# Fitting a nanobody to a YraN family protein

A surface made of helix, strand and loop poses a mixed chemical problem. Its greasy side chains need cover, while its charges and backbone groups need partners to replace the water that a binder pushes away. Here a nanobody faces such a site on a bacterial YraN family protein.

Target sequence: MNMKNLYLYGKLFTEDFFTNMKNLGKITESIAEKFLIKNGYKILEKNYWLKRYGEIDIIAKKDKIYYFYEVKALKENSIFDPSIHYSSQKKKRLEKLVLYYTNKHNIDEYIRGLITIKIGKKIKIKKYENV

Starting nanobody: QVQLQESGGGLVQAGGSLRLSCAASGTISRIVRSGWYRQAPGKEREFVATINIFGDTTYADSVKGRFTISRDNAKNTVYLQMNSLKPEDTAVYYCAVFIGGSRSLRYWGQGTQVTVSS

All interfaces here are computer models, and their effects on binding are predicted, not measured. Each trial makes one or more replacements in the reference, the best nanobody so far. Numbering is sequential along each chain and follows no antibody scheme.

## CDR3 and the target strand

Q: What does p.Thr57Leu + p.Ser102Ala + p.Arg106Asp do? Binder Thr57 grazes target Asn103, Ser102 hydrogen-bonds to the target backbone at Arg112 and Asn130, and Arg106 forms a salt bridge with target Asp108.

A: The variant underperforms in silico and cannot be placed reliably. Repulsion between the new aspartate and target Asp108 is one plausible cause.

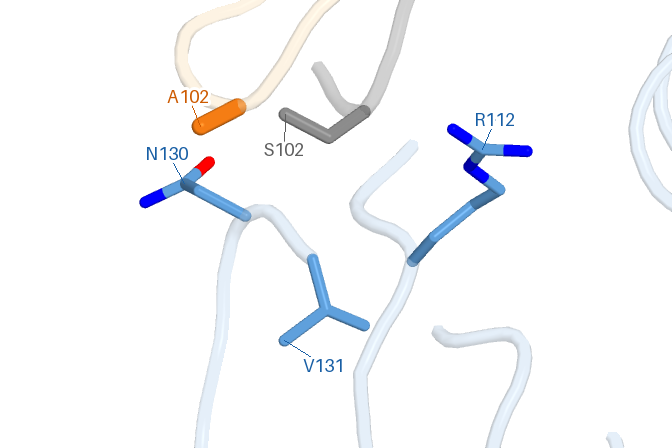
The p.Ser102Ala replacement, laid onto the earlier pose (old side chain gray, new orange), with target Arg112, Asn130 and Val131 in blue. Each close-up shows one of several predicted models, with close polar atoms joined by dashes; a bond that most other predictions lack is treated as absent in the text.

Q: How about p.Gly101Phe + p.Leu105Tyr? The glycine's backbone hydrogen-bonds to target Tyr110, while the leucine has no lasting contact.

A: The modelled interface improves, and this becomes the reference. The phenylalanine only brushes target Glu95, Tyr110 and Arg112, the new tyrosine finds no steady partner, and binder Arg103 gains contact with target Asn130. These contacts hardly explain the gain.

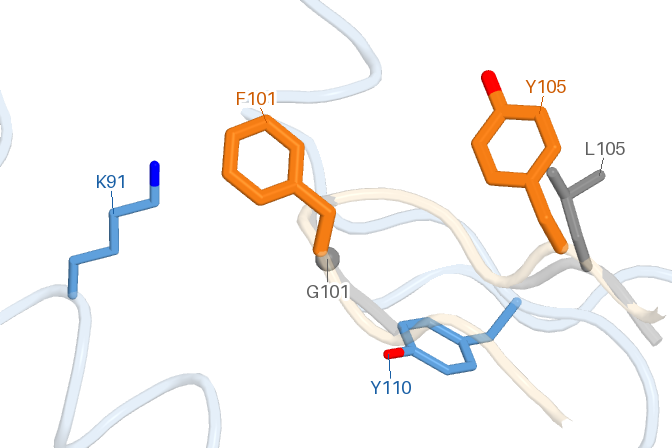
The p.Gly101Phe + p.Leu105Tyr replacements with target Lys91 and Tyr110.

Q: What follows from p.Phe101Asp + p.Arg103Tyr + p.Ser104Leu? Beyond the phenylalanine's light contacts, the arginine pairs with target Glu109, and the serine bonds to the target backbone at Asp108 and Tyr110.

A: The modelled interface deteriorates sharply, leaving no trustworthy pose. Added negative charge may suit this acidic stretch poorly, and leucine may crowd the strand.

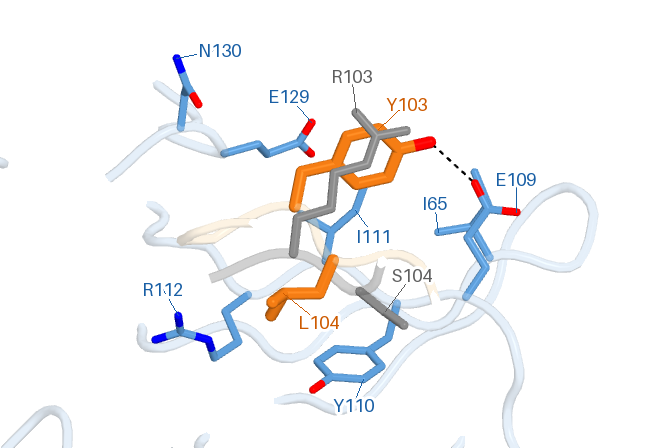
The p.Arg103Tyr + p.Ser104Leu replacements with target Glu109, Tyr110, Ile111 and Asn130.

## The helix and its neighboring loop

Q: Binder Phe54 rests on the target helix at Lys96 and Leu99. What does p.Phe54Leu change?

A: It performs about the same in silico, so the reference stays. Leucine covers both residues, suggesting that a ring is optional, although binder Thr50 loses its hydrogen bond to target Asn103.

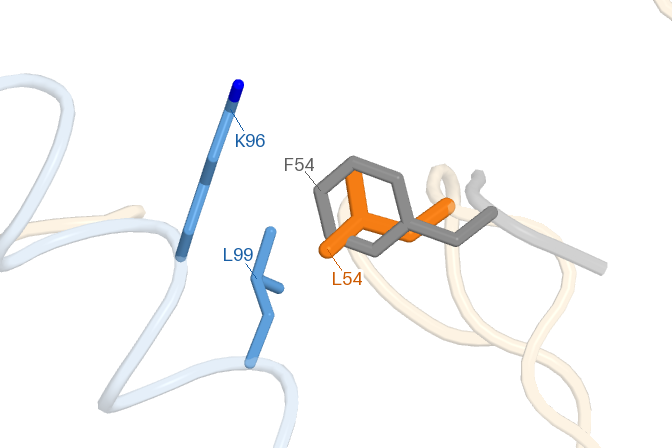
The p.Phe54Leu replacement with target Lys96 and Leu99.

Q: What happens with p.Arg106Gln, at the salt bridge to target Asp108?

A: It underperforms heavily in silico, with no dependable pose. Glutamine can hydrogen-bond but is shorter and neutral, so the charge pair probably matters.

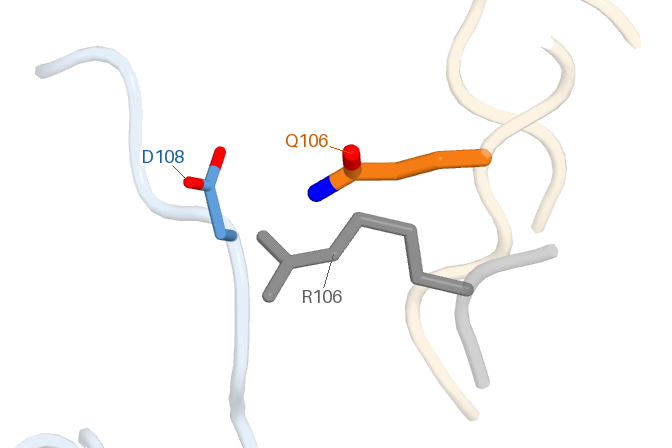
The p.Arg106Gln replacement with target Asp108.

Q: Binder Val32 leans on target Leu99. How does p.Val32Ile fare?

A: The modelled interface deteriorates, and the nanobody's placement becomes uncertain. Perhaps a larger side chain that still branches beside the backbone fits awkwardly here.

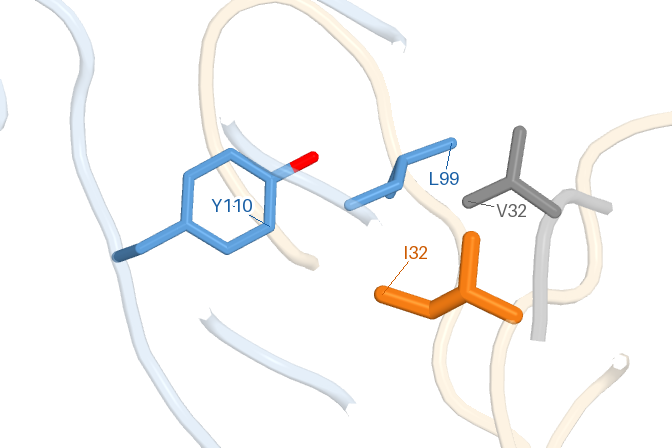
The p.Val32Ile replacement with target Leu99 and Tyr110.

Q: And p.Asp56Lys + p.Thr58Val? The aspartate skims target Asn103, while the threonine hydrogen-bonds to that residue's side chain and backbone.

A: The pair underperforms in silico and yields no clear pose. Valine mimics threonine's shape without its hydroxyl, a likely cost, though the charge reversal could also contribute.

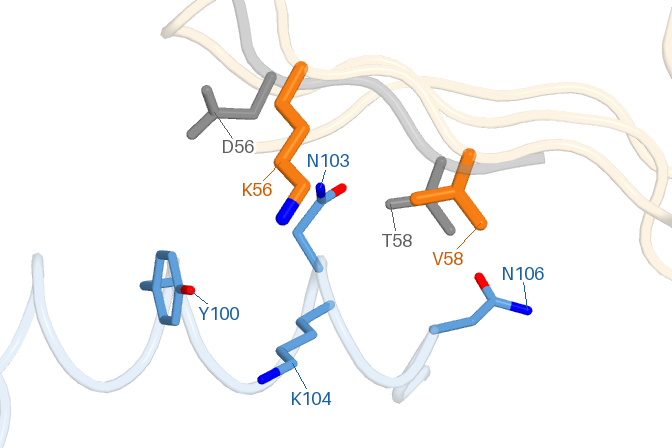
The p.Asp56Lys + p.Thr58Val replacements with target Tyr100, Asn103, Lys104 and Asn106.

## Across CDR2 and CDR3

Q: What comes of p.Ile51Leu + p.Phe98Ile + p.Arg103Lys? The old isoleucine grazes target Asn103, the phenylalanine lies against target Asp108, and the arginine pairs with target Glu109 while touching Ile111 and Asn130.

A: The modelled interface holds level, and the reference is kept. Lysine retains the packing without the salt bridge, and the other two positions loosen their contacts. Elsewhere, binder Arg30 pairs with target Glu95, while hydrogen bonds to target Asn103 and Asp108 disappear. Gains and losses may cancel.

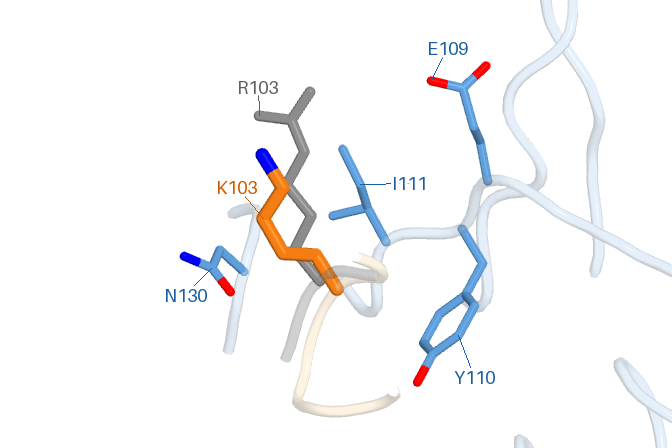
The p.Arg103Lys replacement with target Glu109, Tyr110, Ile111 and Asn130.

Q: How does p.Phe54Ser + p.Gly100Asn + p.Ser104Pro compare? The phenylalanine covers target Lys96 and Leu99, the glycine just reaches target Tyr110, and the old serine pairs with that tyrosine's backbone.

A: It underperforms by a wide margin in silico, without a credible pose. Proline lacks a backbone NH and could disrupt strand pairing, while serine at position 54 offers little hydrophobic cover.

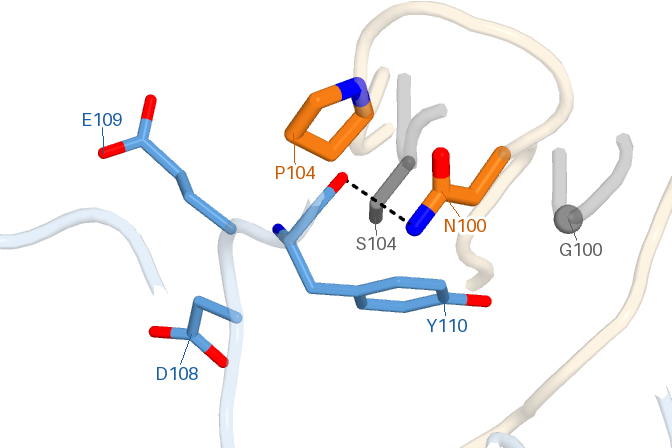
The p.Gly100Asn + p.Ser104Pro replacements with target Asp108, Glu109 and Tyr110.

Q: What about p.Asn52Tyr + p.Phe54Ile + p.Arg103Gln? The asparagine meets target Asn103, the phenylalanine target Lys96 and Leu99, and the arginine target Glu109, Ile111 and Asn130.

A: The modelled interface deteriorates greatly, and its geometry is unresolved. Earlier variants tolerate losing the ring at position 54 or the salt bridge to target Glu109, so tyrosine's bulk is a suspect, though unproven.

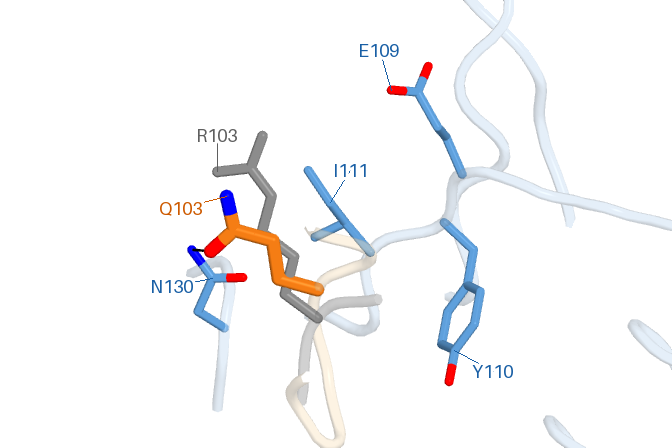
The p.Arg103Gln replacement with target Glu109, Tyr110, Ile111 and Asn130.

Q: Binder Asn52 sits against target Asn103, and binder Phe98 against target Asp108. What does p.Asn52Leu + p.Phe98Ala do?

A: This variant underperforms in silico, with no reliable placement. Losing either a polar amide or a broad packing surface could be responsible.

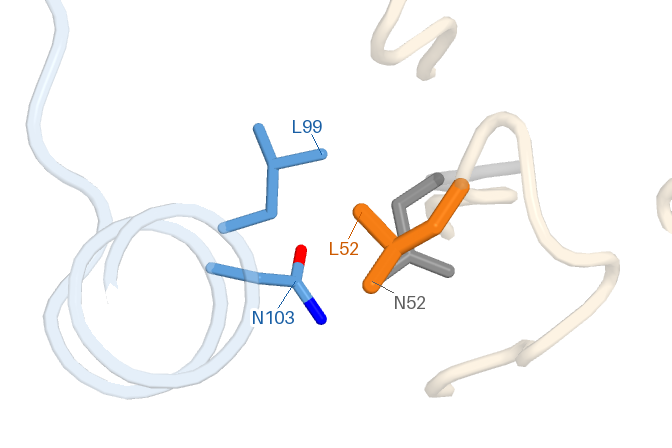
The p.Asn52Leu replacement with target Leu99 and Asn103.

## Around target Glu95 and Leu99

Q: What is the effect of p.Phe101Ile, where the ring lightly touches target Glu95, Tyr110 and Arg112?

A: The result is roughly a tie in silico, and phenylalanine stays. Isoleucine settles against target Glu95, so aromaticity seems unnecessary here.

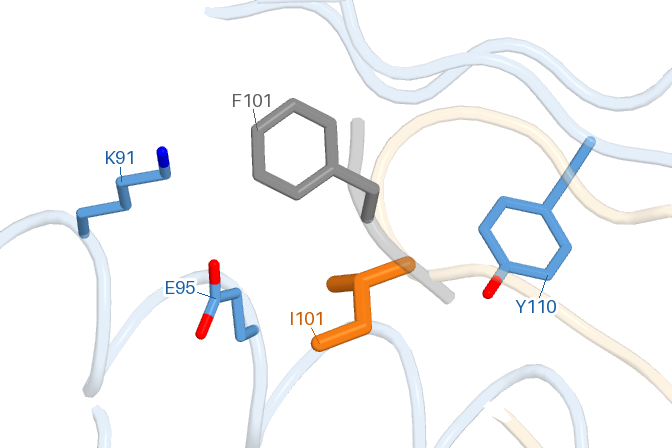
The p.Phe101Ile replacement with target Lys91, Glu95 and Tyr110.

Q: How does p.Phe54Tyr fare, adding a hydroxyl to the ring over target Lys96 and Leu99?

A: It outperforms the reference in silico and takes its place. Tyrosine touches the same residues, so the contacts leave the gain unexplained. A polar tip may suit the charged surroundings.

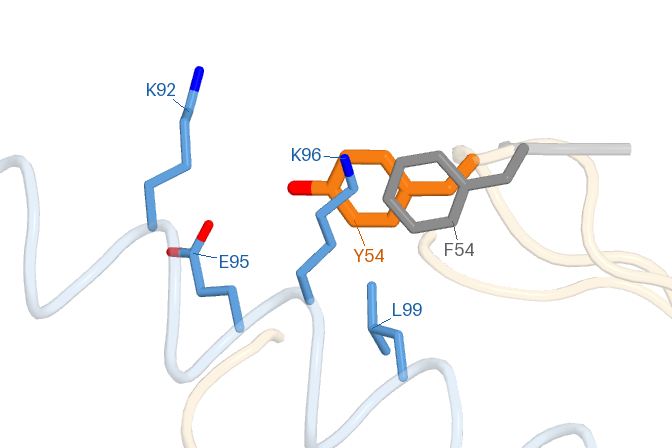
The p.Phe54Tyr replacement with target Lys92, Glu95, Lys96 and Leu99.

Q: What results from p.Val32Leu + p.Phe101Ser + p.Ser104Gly? The valine touches target Leu99. The phenylalanine now lies on target Glu95 and Leu99, its backbone bonding to Tyr110. The old serine bonds to the target backbone at Asp108 and Tyr110.

A: The modelled interface improves greatly, and all three replacements enter the reference. Leucine spans target Glu95, Leu99 and Tyr110, while binder Ser101 and Gly104 keep their backbone bonds to Tyr110. Binder Arg30 pairs with target Glu95, and binder Arg33 shifts its hydrogen bonds from the target loop to the helix. Leucine's reach and a less crowded CDR3 may both help, but their effects cannot be separated.

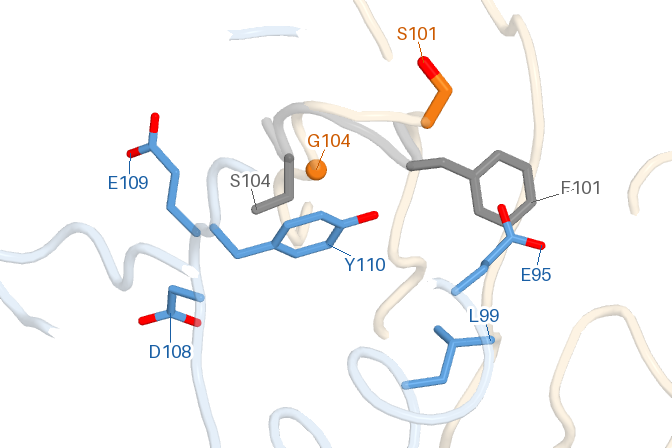
The p.Phe101Ser + p.Ser104Gly replacements with target Glu95, Leu99, Asp108 and Tyr110.

## The polar patch at target Asn103

Q: Binder Thr50 hydrogen-bonds to target Asn103. What does p.Thr50Asn bring?

A: It underperforms in silico. The new asparagine bonds to target Asn106 and the backbone of Asn103, but binder Arg33 shifts toward the loop and binder Leu32 loses target Glu95 and Tyr110. The added polar contacts apparently fail to repay the lost packing.

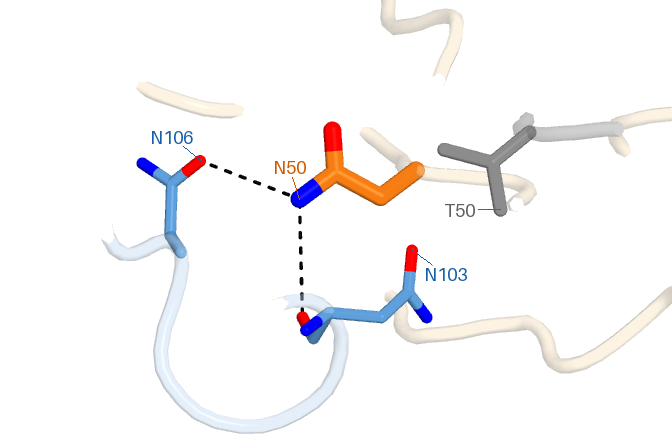
The p.Thr50Asn replacement with target Asn103 and Asn106.

Q: How about p.Arg33Ser? The arginine lies against target Asn103 and hydrogen-bonds to target Thr102 and the backbone of Leu99.

A: The modelled interface deteriorates. Serine only brushes target Leu99 and Asn103, probably being too short to make those bonds. Binder Thr50 and Tyr54 also lose contacts, despite a new salt bridge from binder Asp56 to target Lys96.

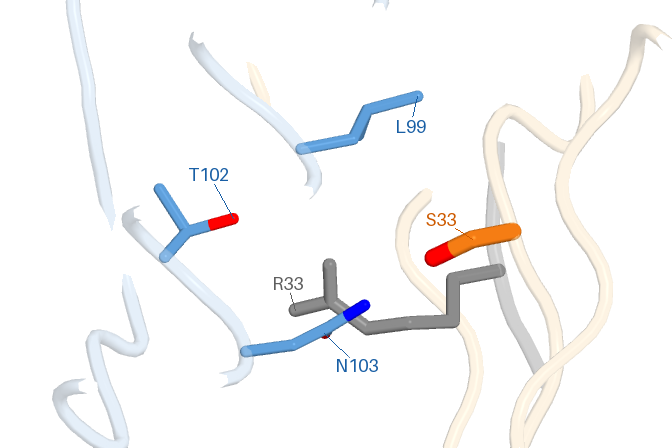
The p.Arg33Ser replacement with target Leu99, Thr102 and Asn103.

## The whole interface

The best design carries p.Val32Leu + p.Phe54Tyr + p.Gly101Ser + p.Ser104Gly + p.Leu105Tyr. It far outperforms the starting nanobody in silico, with a confidently predicted interface.

Final nanobody: QVQLQESGGGLVQAGGSLRLSCAASGTISRILRSGWYRQAPGKEREFVATINIYGDTTYADSVKGRFTISRDNAKNTVYLQMNSLKPEDTAVYYCAVFIGSSRGYRYWGQGTQVTVSS

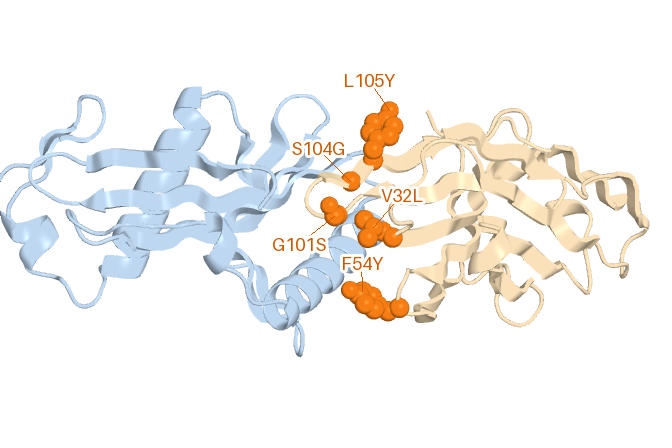
The final complex, target pale blue and binder pale orange, with side chains that differ from the start as orange spheres.

On the helix, the predictions favor hydrophobic cover for target Leu99 from binder Leu32 and Tyr54. Polar partners surround that patch: in the final model, Tyr54 and Arg30 engage target Glu95, long Arg33 reaches target Thr102, and compact Thr50 bonds to target Asn103.

Along the loop and strand, they favor a positive Arg106 opposite target Asp108, with binder Phe98 packed alongside. Small residues at binder positions 101, 102 and 104 suffice for backbone bonds to target Tyr110 and Arg112.

Single replacements argue against neutralizing binder position 106, shortening 33, or placing isoleucine at 32 or asparagine at 50. Proline or leucine at 104, larger residues at 52 and valine at 58 also look unfavorable in the models, though only combined replacements support those warnings.